# Reshaping a minibinder against TusB

The target is the sulfurtransferase complex subunit TusB from Motiliproteus: MVLHTVNSSPTQSRCLEDCLQLIRPPAVLLLIEDGVYGATTAHQALLDQLPDEISCTVLQPDVDARGLRPLLSERFDLVDDNGFVELTMKCDRVQSWY

The starting design is a 92-residue minibinder: SRFAEDANEFFVPMEFLPRFGKNSGEFRFFYRVLRVAFRAGNREALRRFLIYMLRQLEDFEIIDEIENARIEIVKQQAQLLLNYFEEEAQQQ

Computed backbone of the complex, before any changes:
């Protein structure tokens, strides 16, 4: 299982878009830092590209720091810091998009 | 808390990490996750991640003398934190 992380917003880089083109099951997508902006409904067109089999997650402290909770797409589940650490250890490989 | 303060004494600054060369991206990612584990304040999760990270770092190829020294410092910091946790557990 591969963990994909994205740490920049769709307006800062093409990292999320590039990740979505290459991500394949079994995989987990985790948005962190400014990447959490990609989990908002403002970017739903990009999110519609995701295979249903991909688990989509977003780091809660980064969402809360930016006030984004009311804007999150239902596609994404919140993950706390412990969840991030556990996902890293659970996955066989990590692909960082930055 | 006292744990968080003590753990910060072993913190390796980000500018100390390798920027180039083989495995540099993976090494920087593990360091980022290490910082997240400190922020979580969960000693057991941090302990398990330190063990995991040390095992991953055993497989890193030595690129040059400077990169090797940086990796060794991170290994030393991780081991010091593990020793701290072991000592604290024995006092309970």
């Amino acid at each position: 299982m591969v963990l994909h992380t994205v740490n920049s917003s769709p307006t800062q880089s093409r990292c999320l878009e590039d990740c979505l083109q290459l991500i394949r099951p079994p995989a987990v997508l985790l948005l962190i830092e400014d990447g959490v902006y990609g989990a908002t409904t403002a970017h739903q067109a990009l999110l519609d590209q995701l295979p249903d089999e991909i688990s989509c997650t977003v780091l809660q402290p980064d969402v809360d720091a930016r006030g984004l909770r009311p804007l999150l797409s239902e596609r994404f589940d919140l993950v706390d810091d412990n969840g991030f650490v556990e996902l890293t250890m659970k996955c066989d490989r990590v692909q960082s998009w930055y | 808390s006292r744990f968080a303060e003590d753990a910060n004494e072993f913190f390796v600054p980000m500018e100390f990490l390798p920027r180039f060369g083989k495995n540099s991206g993976e090494f920087r990612f593990f360091y980022r996750v290490l910082r997240v584990a400190f922020r979580a304040g969960n000693r057991e999760a941090l302990r398990r991640f330190l063990i995991y990270m040390l095992r991953q770092l055993e497989d890193f190829e030595i690129i040059d003398e400077i990169e090797n020294a940086r990796i060794e410092i991170v290994k030393q910091q991780a081991q010091l934190l593990l020793n701290y946790f072991e000592e604290e557990a024995q006092q309970q």

The site centers on a target helix that presents hydrophobic Phe84, Val85 and Met89, along with Thr88 and the acidic Asp81 and Glu86. Beside it are strands carrying Thr5 and Val94. The binder covers this surface with Phe29, Val33 and Val36 from its second helix and Phe49 and Tyr52 from its third, while its Arg32, Arg39 and Arg48 form salt bridges. Every structure and every effect on binding described here is computed, not measured.

1. What does V33I do in the binder's second helix? Prediction: it is expected to hurt badly. Val33 sits against the target's Phe84, Val85 and Thr88, and with isoleucine the binder can no longer be placed reliably. The replacement adds just one carbon, which suggests there is no room to spare here.

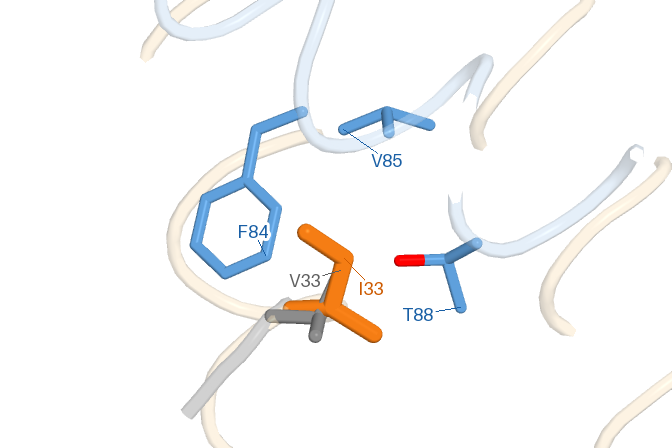
V33I beside the target's Phe84, Val85 and Thr88, with the old side chain gray, the new one orange and target residues blue. Throughout, dashed lines are the polar contacts of just the one model drawn; the text follows the consensus of the predictions, so the two can differ.

2. How does the binder respond to R39G with Y52A? Prediction: binding is expected to stay about the same. Arg39 gives up its salt bridge to the target's Asp81, and position 52 lets go of Met89. The binder shifts, losing its Arg48 salt bridge and two contacts with Val85, but its Arg32 pairs with Asp62, Val36 reaches Val85, and the Asn23 backbone hydrogen-bonds to Tyr98. Gains may offset losses, and the starting design stays.

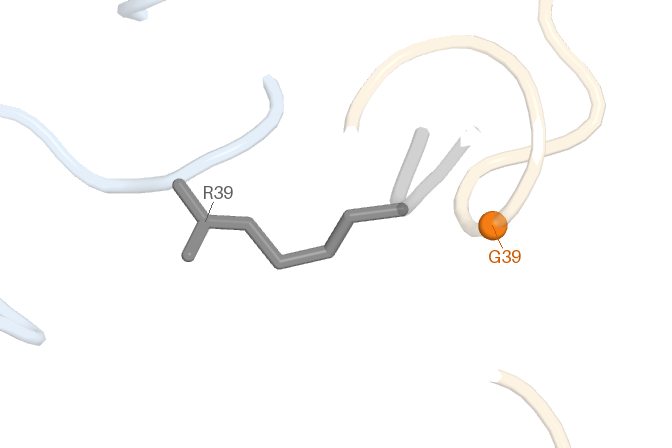
R39G, with the old binder laid onto the new pose and no target residue near enough to draw.

3. What about V33T with N42L? Prediction: a large loss of binding is expected. Threonine keeps valine's branched shape but brings a hydroxyl to the mostly nonpolar patch around the target's Phe84 and Val85. Leucine replaces a polar loop residue that touched the target's Asn82. The mutant has no dependable docked position, and either replacement could be responsible.

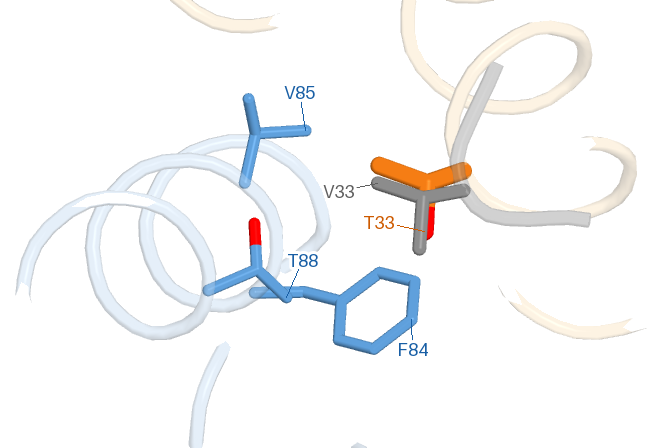
V33T next to the target's Phe84, Val85 and Thr88.

4. What happens when F29L, V33I and V36L are combined? Prediction: they are expected to hurt severely, leaving the binder's placement uncertain. All three remain hydrophobic, but they reshape the stripe facing the target's Phe84, which runs from Thr5 and Val94 at one end to Asp81 at the other. V33I is damaging alone, so this says little about either leucine.

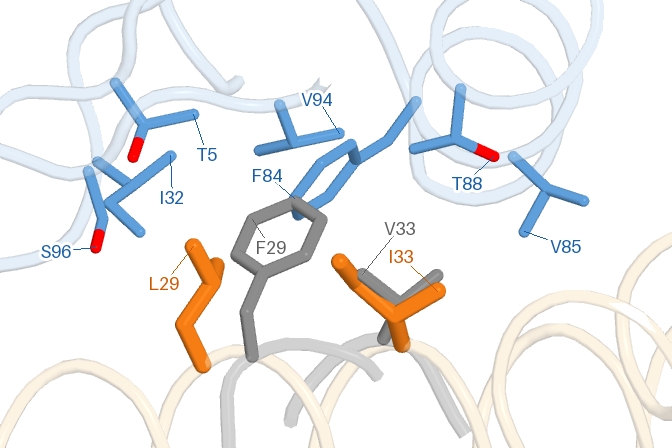
F29L and V33I among target residues including Thr5, Phe84, Thr88 and Val94.

5. How do V33I, V36Y and R48Y fare? Prediction: expect this set to hurt greatly. Tyr36 puts a large ring where valine met the target's Asp81 and Phe84, and Tyr48 lacks the charge that paired with Glu86. No convincing complex emerges, though V33I could account for that by itself.

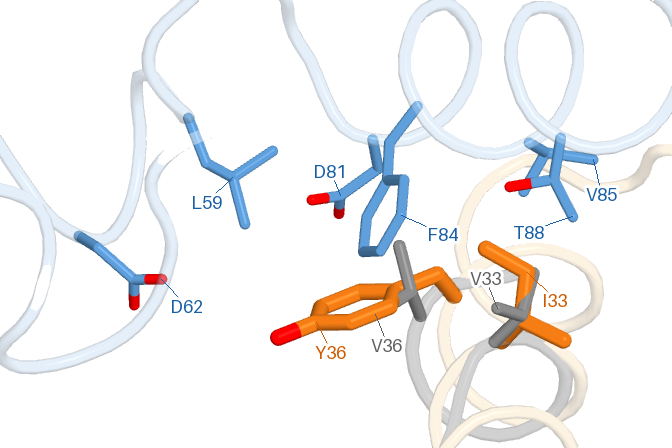
V36Y and V33I near target residues including Asp62, Asp81, Phe84 and Val85.

6. What is the effect of F49Q, in the third helix? Prediction: it is expected to weaken binding sharply. Phe49 lies across the target's Val85 and Met89, and with glutamine the binder finds no well-defined position. A flexible, polar amide is probably a poor cover for these two hydrophobic side chains.

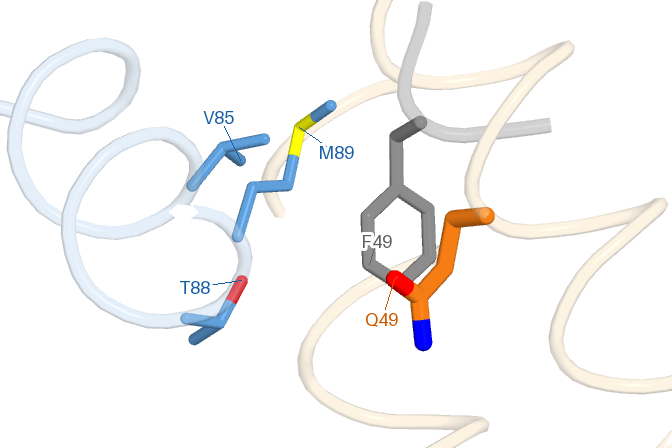
F49Q facing the target's Val85, Thr88 and Met89.

7. Where does V33I with R39Q lead? Prediction: the pair is expected to do serious harm. Glutamine removes the charge opposite the target's Asp81, and the docking becomes unreliable. Mutant 2 tolerates losing that salt bridge, so crowding by Ile33 is the likelier cause.

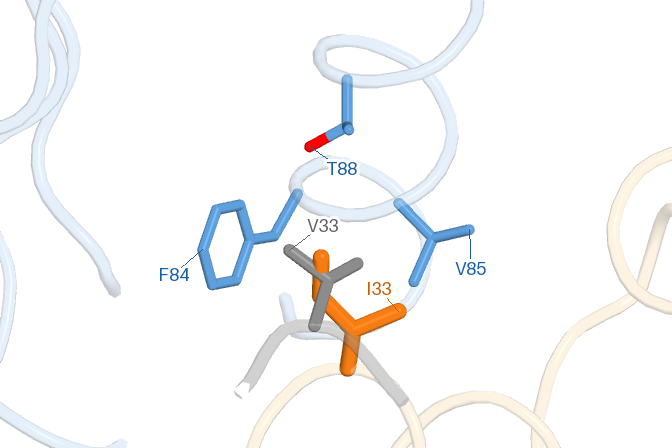
V33I against the target's Phe84, Val85 and Thr88.

8. And V33A? Prediction: it is expected to help a great deal. Of valine's three target partners, alanine keeps only Phe84. Elsewhere, the binder's Glu26 now rests against Ser96 and hydrogen-bonds to its backbone, while Phe29 reaches Leu3. The smaller side chain apparently lets the helix settle more comfortably, which would also explain the trouble with isoleucine. This becomes the best design so far.

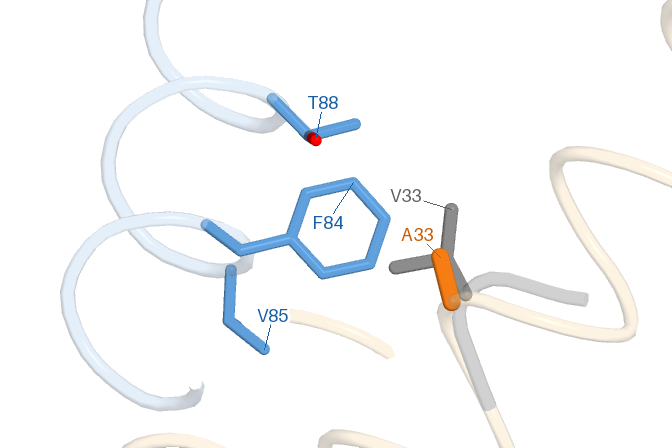
V33A with the target's Phe84, Val85 and Thr88.

9. What follows from A33T, F49H and Y52I? Prediction: a steep drop in binding is expected, with no trustworthy arrangement of the two proteins. Threonine restores branching beside the target's Phe84, and histidine makes the ring over Val85 and Met89 more polar. Isoleucine cannot make the hydrogen bonds that Tyr52 forms, in the best design so far, with the backbone of Thr88 and Cys91. Any of these could contribute.

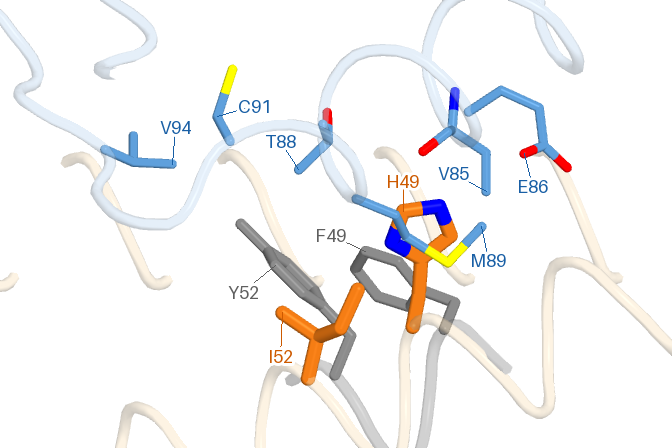
F49H and Y52I, laid onto the earlier design's pose, near target residues including Val85, Thr88, Met89 and Cys91.

10. How does Y52F work out alongside Q56K? Prediction: they are expected to hurt considerably. Phe52 still touches the target's Thr88 and Met89 but has no hydroxyl for the backbone hydrogen bonds. Lys56 keeps glutamine's bond to the Asp92 backbone. Farther away, the binder's Glu26 loses Ser96 and its Phe29 loses Ile32, so the disturbance seems to spread.

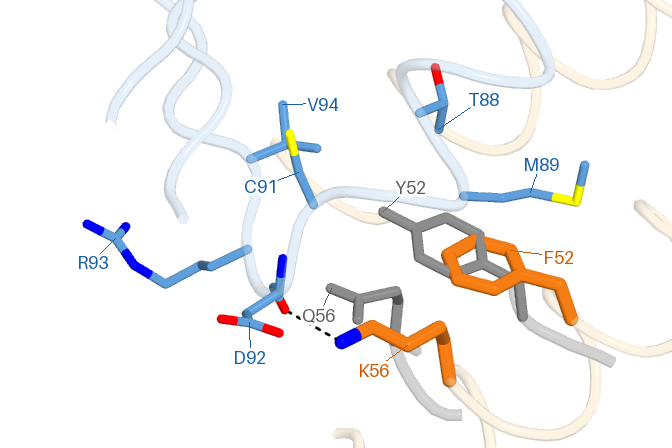
Y52F and Q56K beside target residues including Thr88, Met89, Cys91 and Asp92.

11. What does Y52F do alone? Prediction: it is expected to hurt. The ring stays against the target's Thr88 and Met89, and only the hydrogen bonds to the Thr88 and Cys91 backbone disappear. Leaving those polar groups without a partner is the probable cost. The loss is milder than in mutant 10, suggesting that Lys56 adds to the harm there.

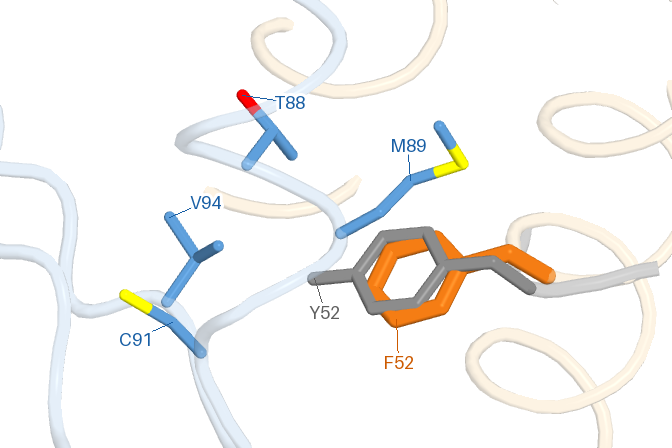
Y52F near the target's Thr88, Met89, Cys91 and Val94.

12. What comes of A37V, R39Q and R48F? Prediction: binding is expected to suffer heavily, and the mutant cannot be docked with any certainty. Valine adds bulk where the binder's Ala37 touches the target's Val85, while the other replacements remove the charges facing Asp81 and Glu86. Mutant 2 loses both salt bridges with little effect, so crowding is plausible, but nothing isolates it.

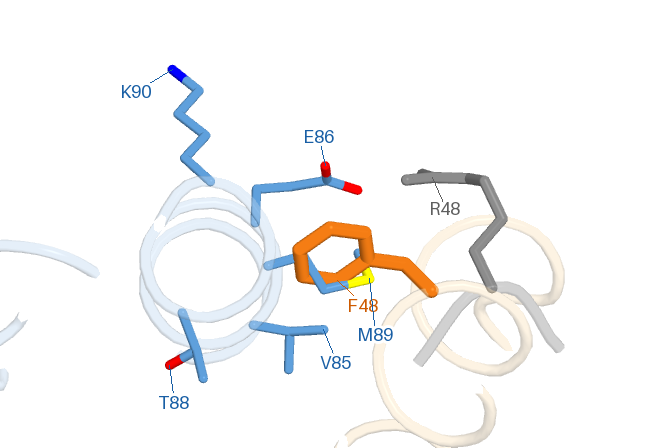
R48F, laid onto the earlier design's pose, near target residues including Val85, Glu86 and Met89.

13. What about F29V with A45L? Prediction: this pair is expected to help. Val29 touches less of the target than phenylalanine does but retains Thr5, Phe84 and Val94. Ala45 only grazes Glu86 and Met89, whereas leucine reaches hydrophobic Val85. The binder's Phe30 gains Thr88, Val36 trades Phe84 for Val85, and Arg32 leaves Glu33 for Phe84. Moving bulk between helices may improve the fit, though neither replacement can be credited separately. Both enter the best design so far.

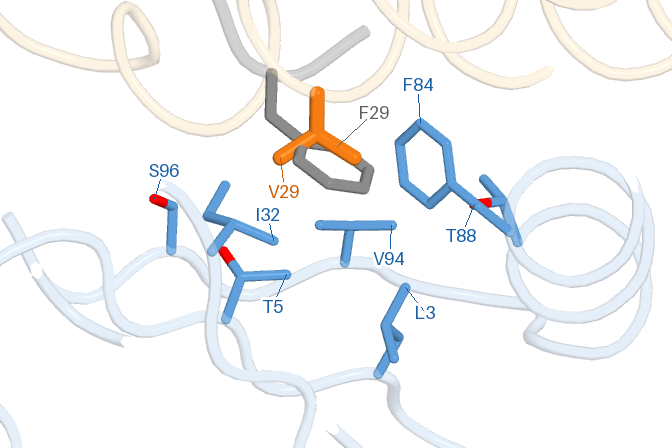
F29V among target residues including Thr5, Ile32, Phe84 and Val94.

14. How do G25P, L80V and E87A affect the design? Prediction: they are expected to hurt substantially. Gly25, near the start of the second helix, only brushes the target's Ser96 and Tyr98. Proline presses against both, but the binder's Gly21 loses its backbone hydrogen bond to Tyr98. The other replacements are in the fourth helix and make no lasting target contact.

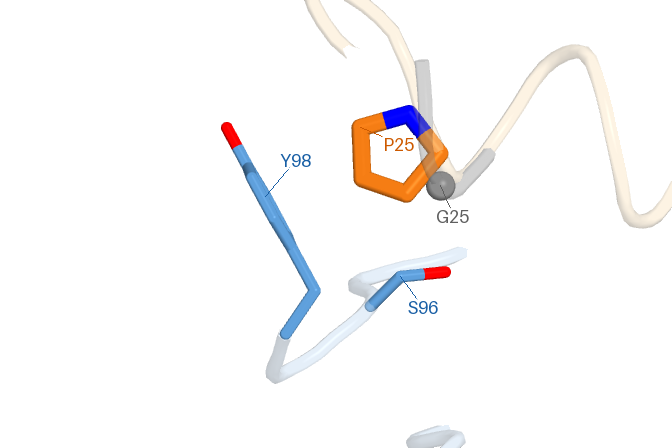
G25P next to the target's Ser96 and Tyr98.

15. What is the outcome of G25P alone? Prediction: it too is expected to hurt badly. Proline touches the target's Tyr98, and the Gly21 hydrogen bond again disappears. Proline restricts the backbone and has no amide hydrogen, so it may keep the preceding loop from arranging itself around Tyr98.

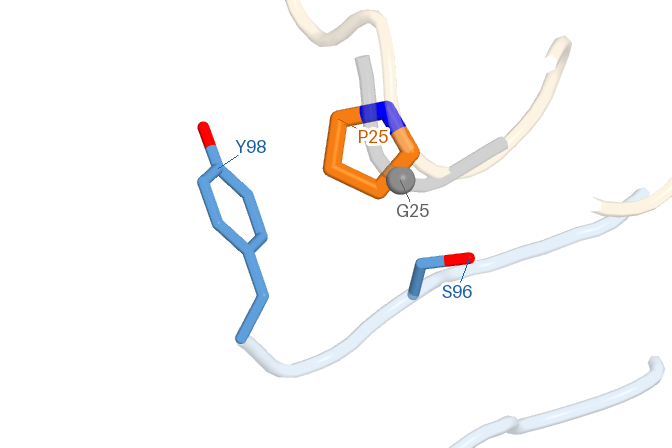
G25P as a single replacement, with the target's Ser96 and Tyr98.

16. What do Y52S, E65P and F85Y do together? Prediction: they are expected to help. Ser52 keeps contact with the target's Met89 but gives up tyrosine's hydrogen bonds to the Thr88 and Cys91 backbone. The binder's Gln56 takes these over, leaving the Asp92 backbone while still touching that residue, and Phe30 loses Thr88. Serine may open space for Gln56 that phenylalanine would block. The binder's Pro65 and Tyr85 lie away from the target, and their share of the gain is unknown. All three join the best design so far.

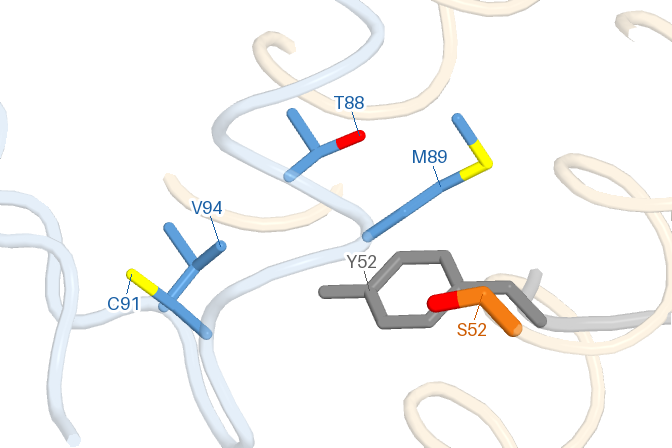
Y52S beside the target's Thr88, Met89, Cys91 and Val94.

17. How does the combination P13Y, G25P and F38Y turn out? Prediction: it is expected to hurt. Gly25 now makes its own backbone hydrogen bond to the target's Tyr98, which proline exchanges for contact with Ser96 and Tyr98. The binder's Gly21 and Asn23 also lose their bonds to Tyr98, and Arg19 loses its salt bridge to Glu33. Neither new tyrosine engages the target, so proline is the main suspect.

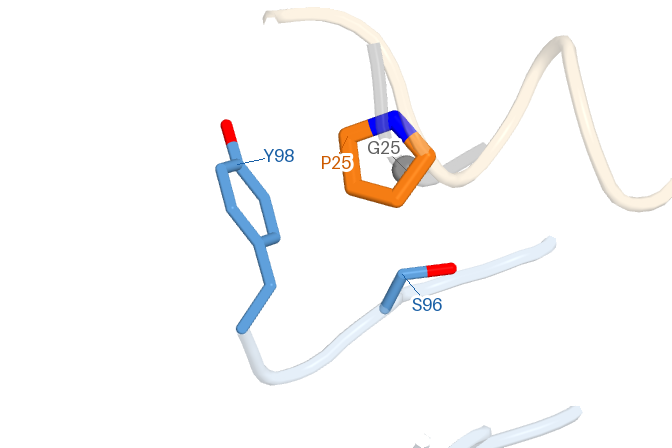
G25P facing the target's Ser96 and Tyr98.

18. What happens with A4M, D6R and G25P? Prediction: weaker binding is expected. Met4 and Arg6, in the first helix, stay clear of the target. Pro25 meets Ser96 and Tyr98, while the same backbone bonds to Tyr98 and the same Arg19 salt bridge vanish. Identical losses with different companions again point to proline.

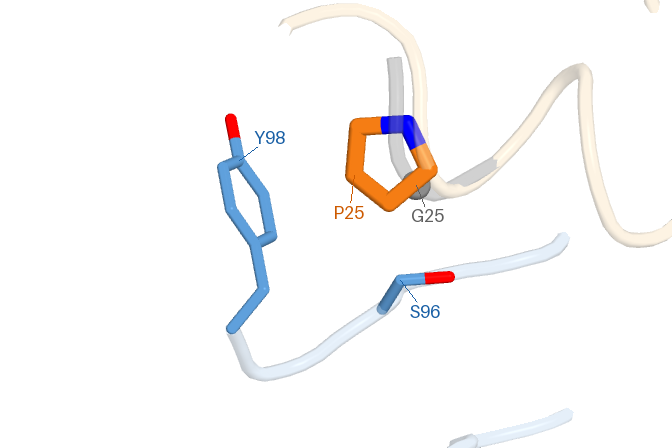
G25P close to the target's Ser96 and Tyr98.

The best design overall is mutant 16, carrying F29V, V33A, A45L, Y52S, E65P and F85Y. It has a confidently modelled interface and is predicted to bind far better than the starting design.

Its sequence is: SRFAEDANEFFVPMEFLPRFGKNSGEFRVFYRALRVAFRAGNRELLRRFLISMLRQLEDFEIIDPIENARIEIVKQQAQLLLNYYEEEAQQQ

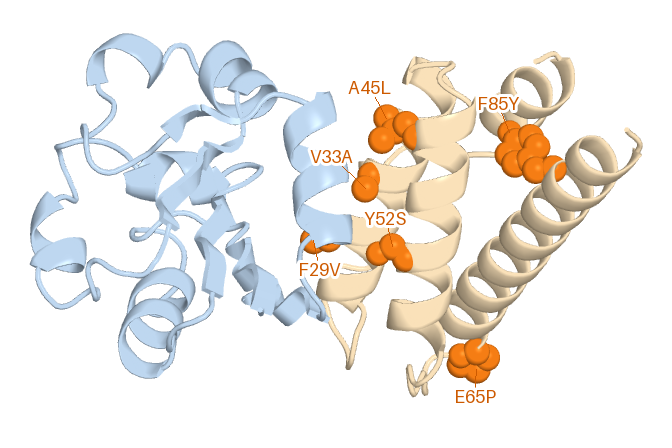
The whole final complex, with the target pale blue, the binder pale orange and side chains that differ from the start as orange spheres.

Against TusB, the predictions favor a close hydrophobic fit over Phe84, Val85 and Met89. Binder position 33 does best with a very small side chain, and position 49 with its nonpolar phenylalanine. Valine at 29 and leucine at 45 are favored as a pair, with Val36 also covering Val85.

Around that core, the predictions favor polar partners for the target's backbone. Thr88 and Cys91 can be served by the binder's Tyr52, or by Gln56 when position 52 is serine, and Ser96 is served by Glu26. Glycine at 25 suits a run of binder backbone hydrogen bonds to Tyr98. Binder arginines 19, 28, 32 and 48 meet the acidic Glu33, Asp62 and Glu86, although no mutant isolates their value.

The clearest things to avoid are extra bulk at 33, polar glutamine at 49, phenylalanine at 52 and proline at 25.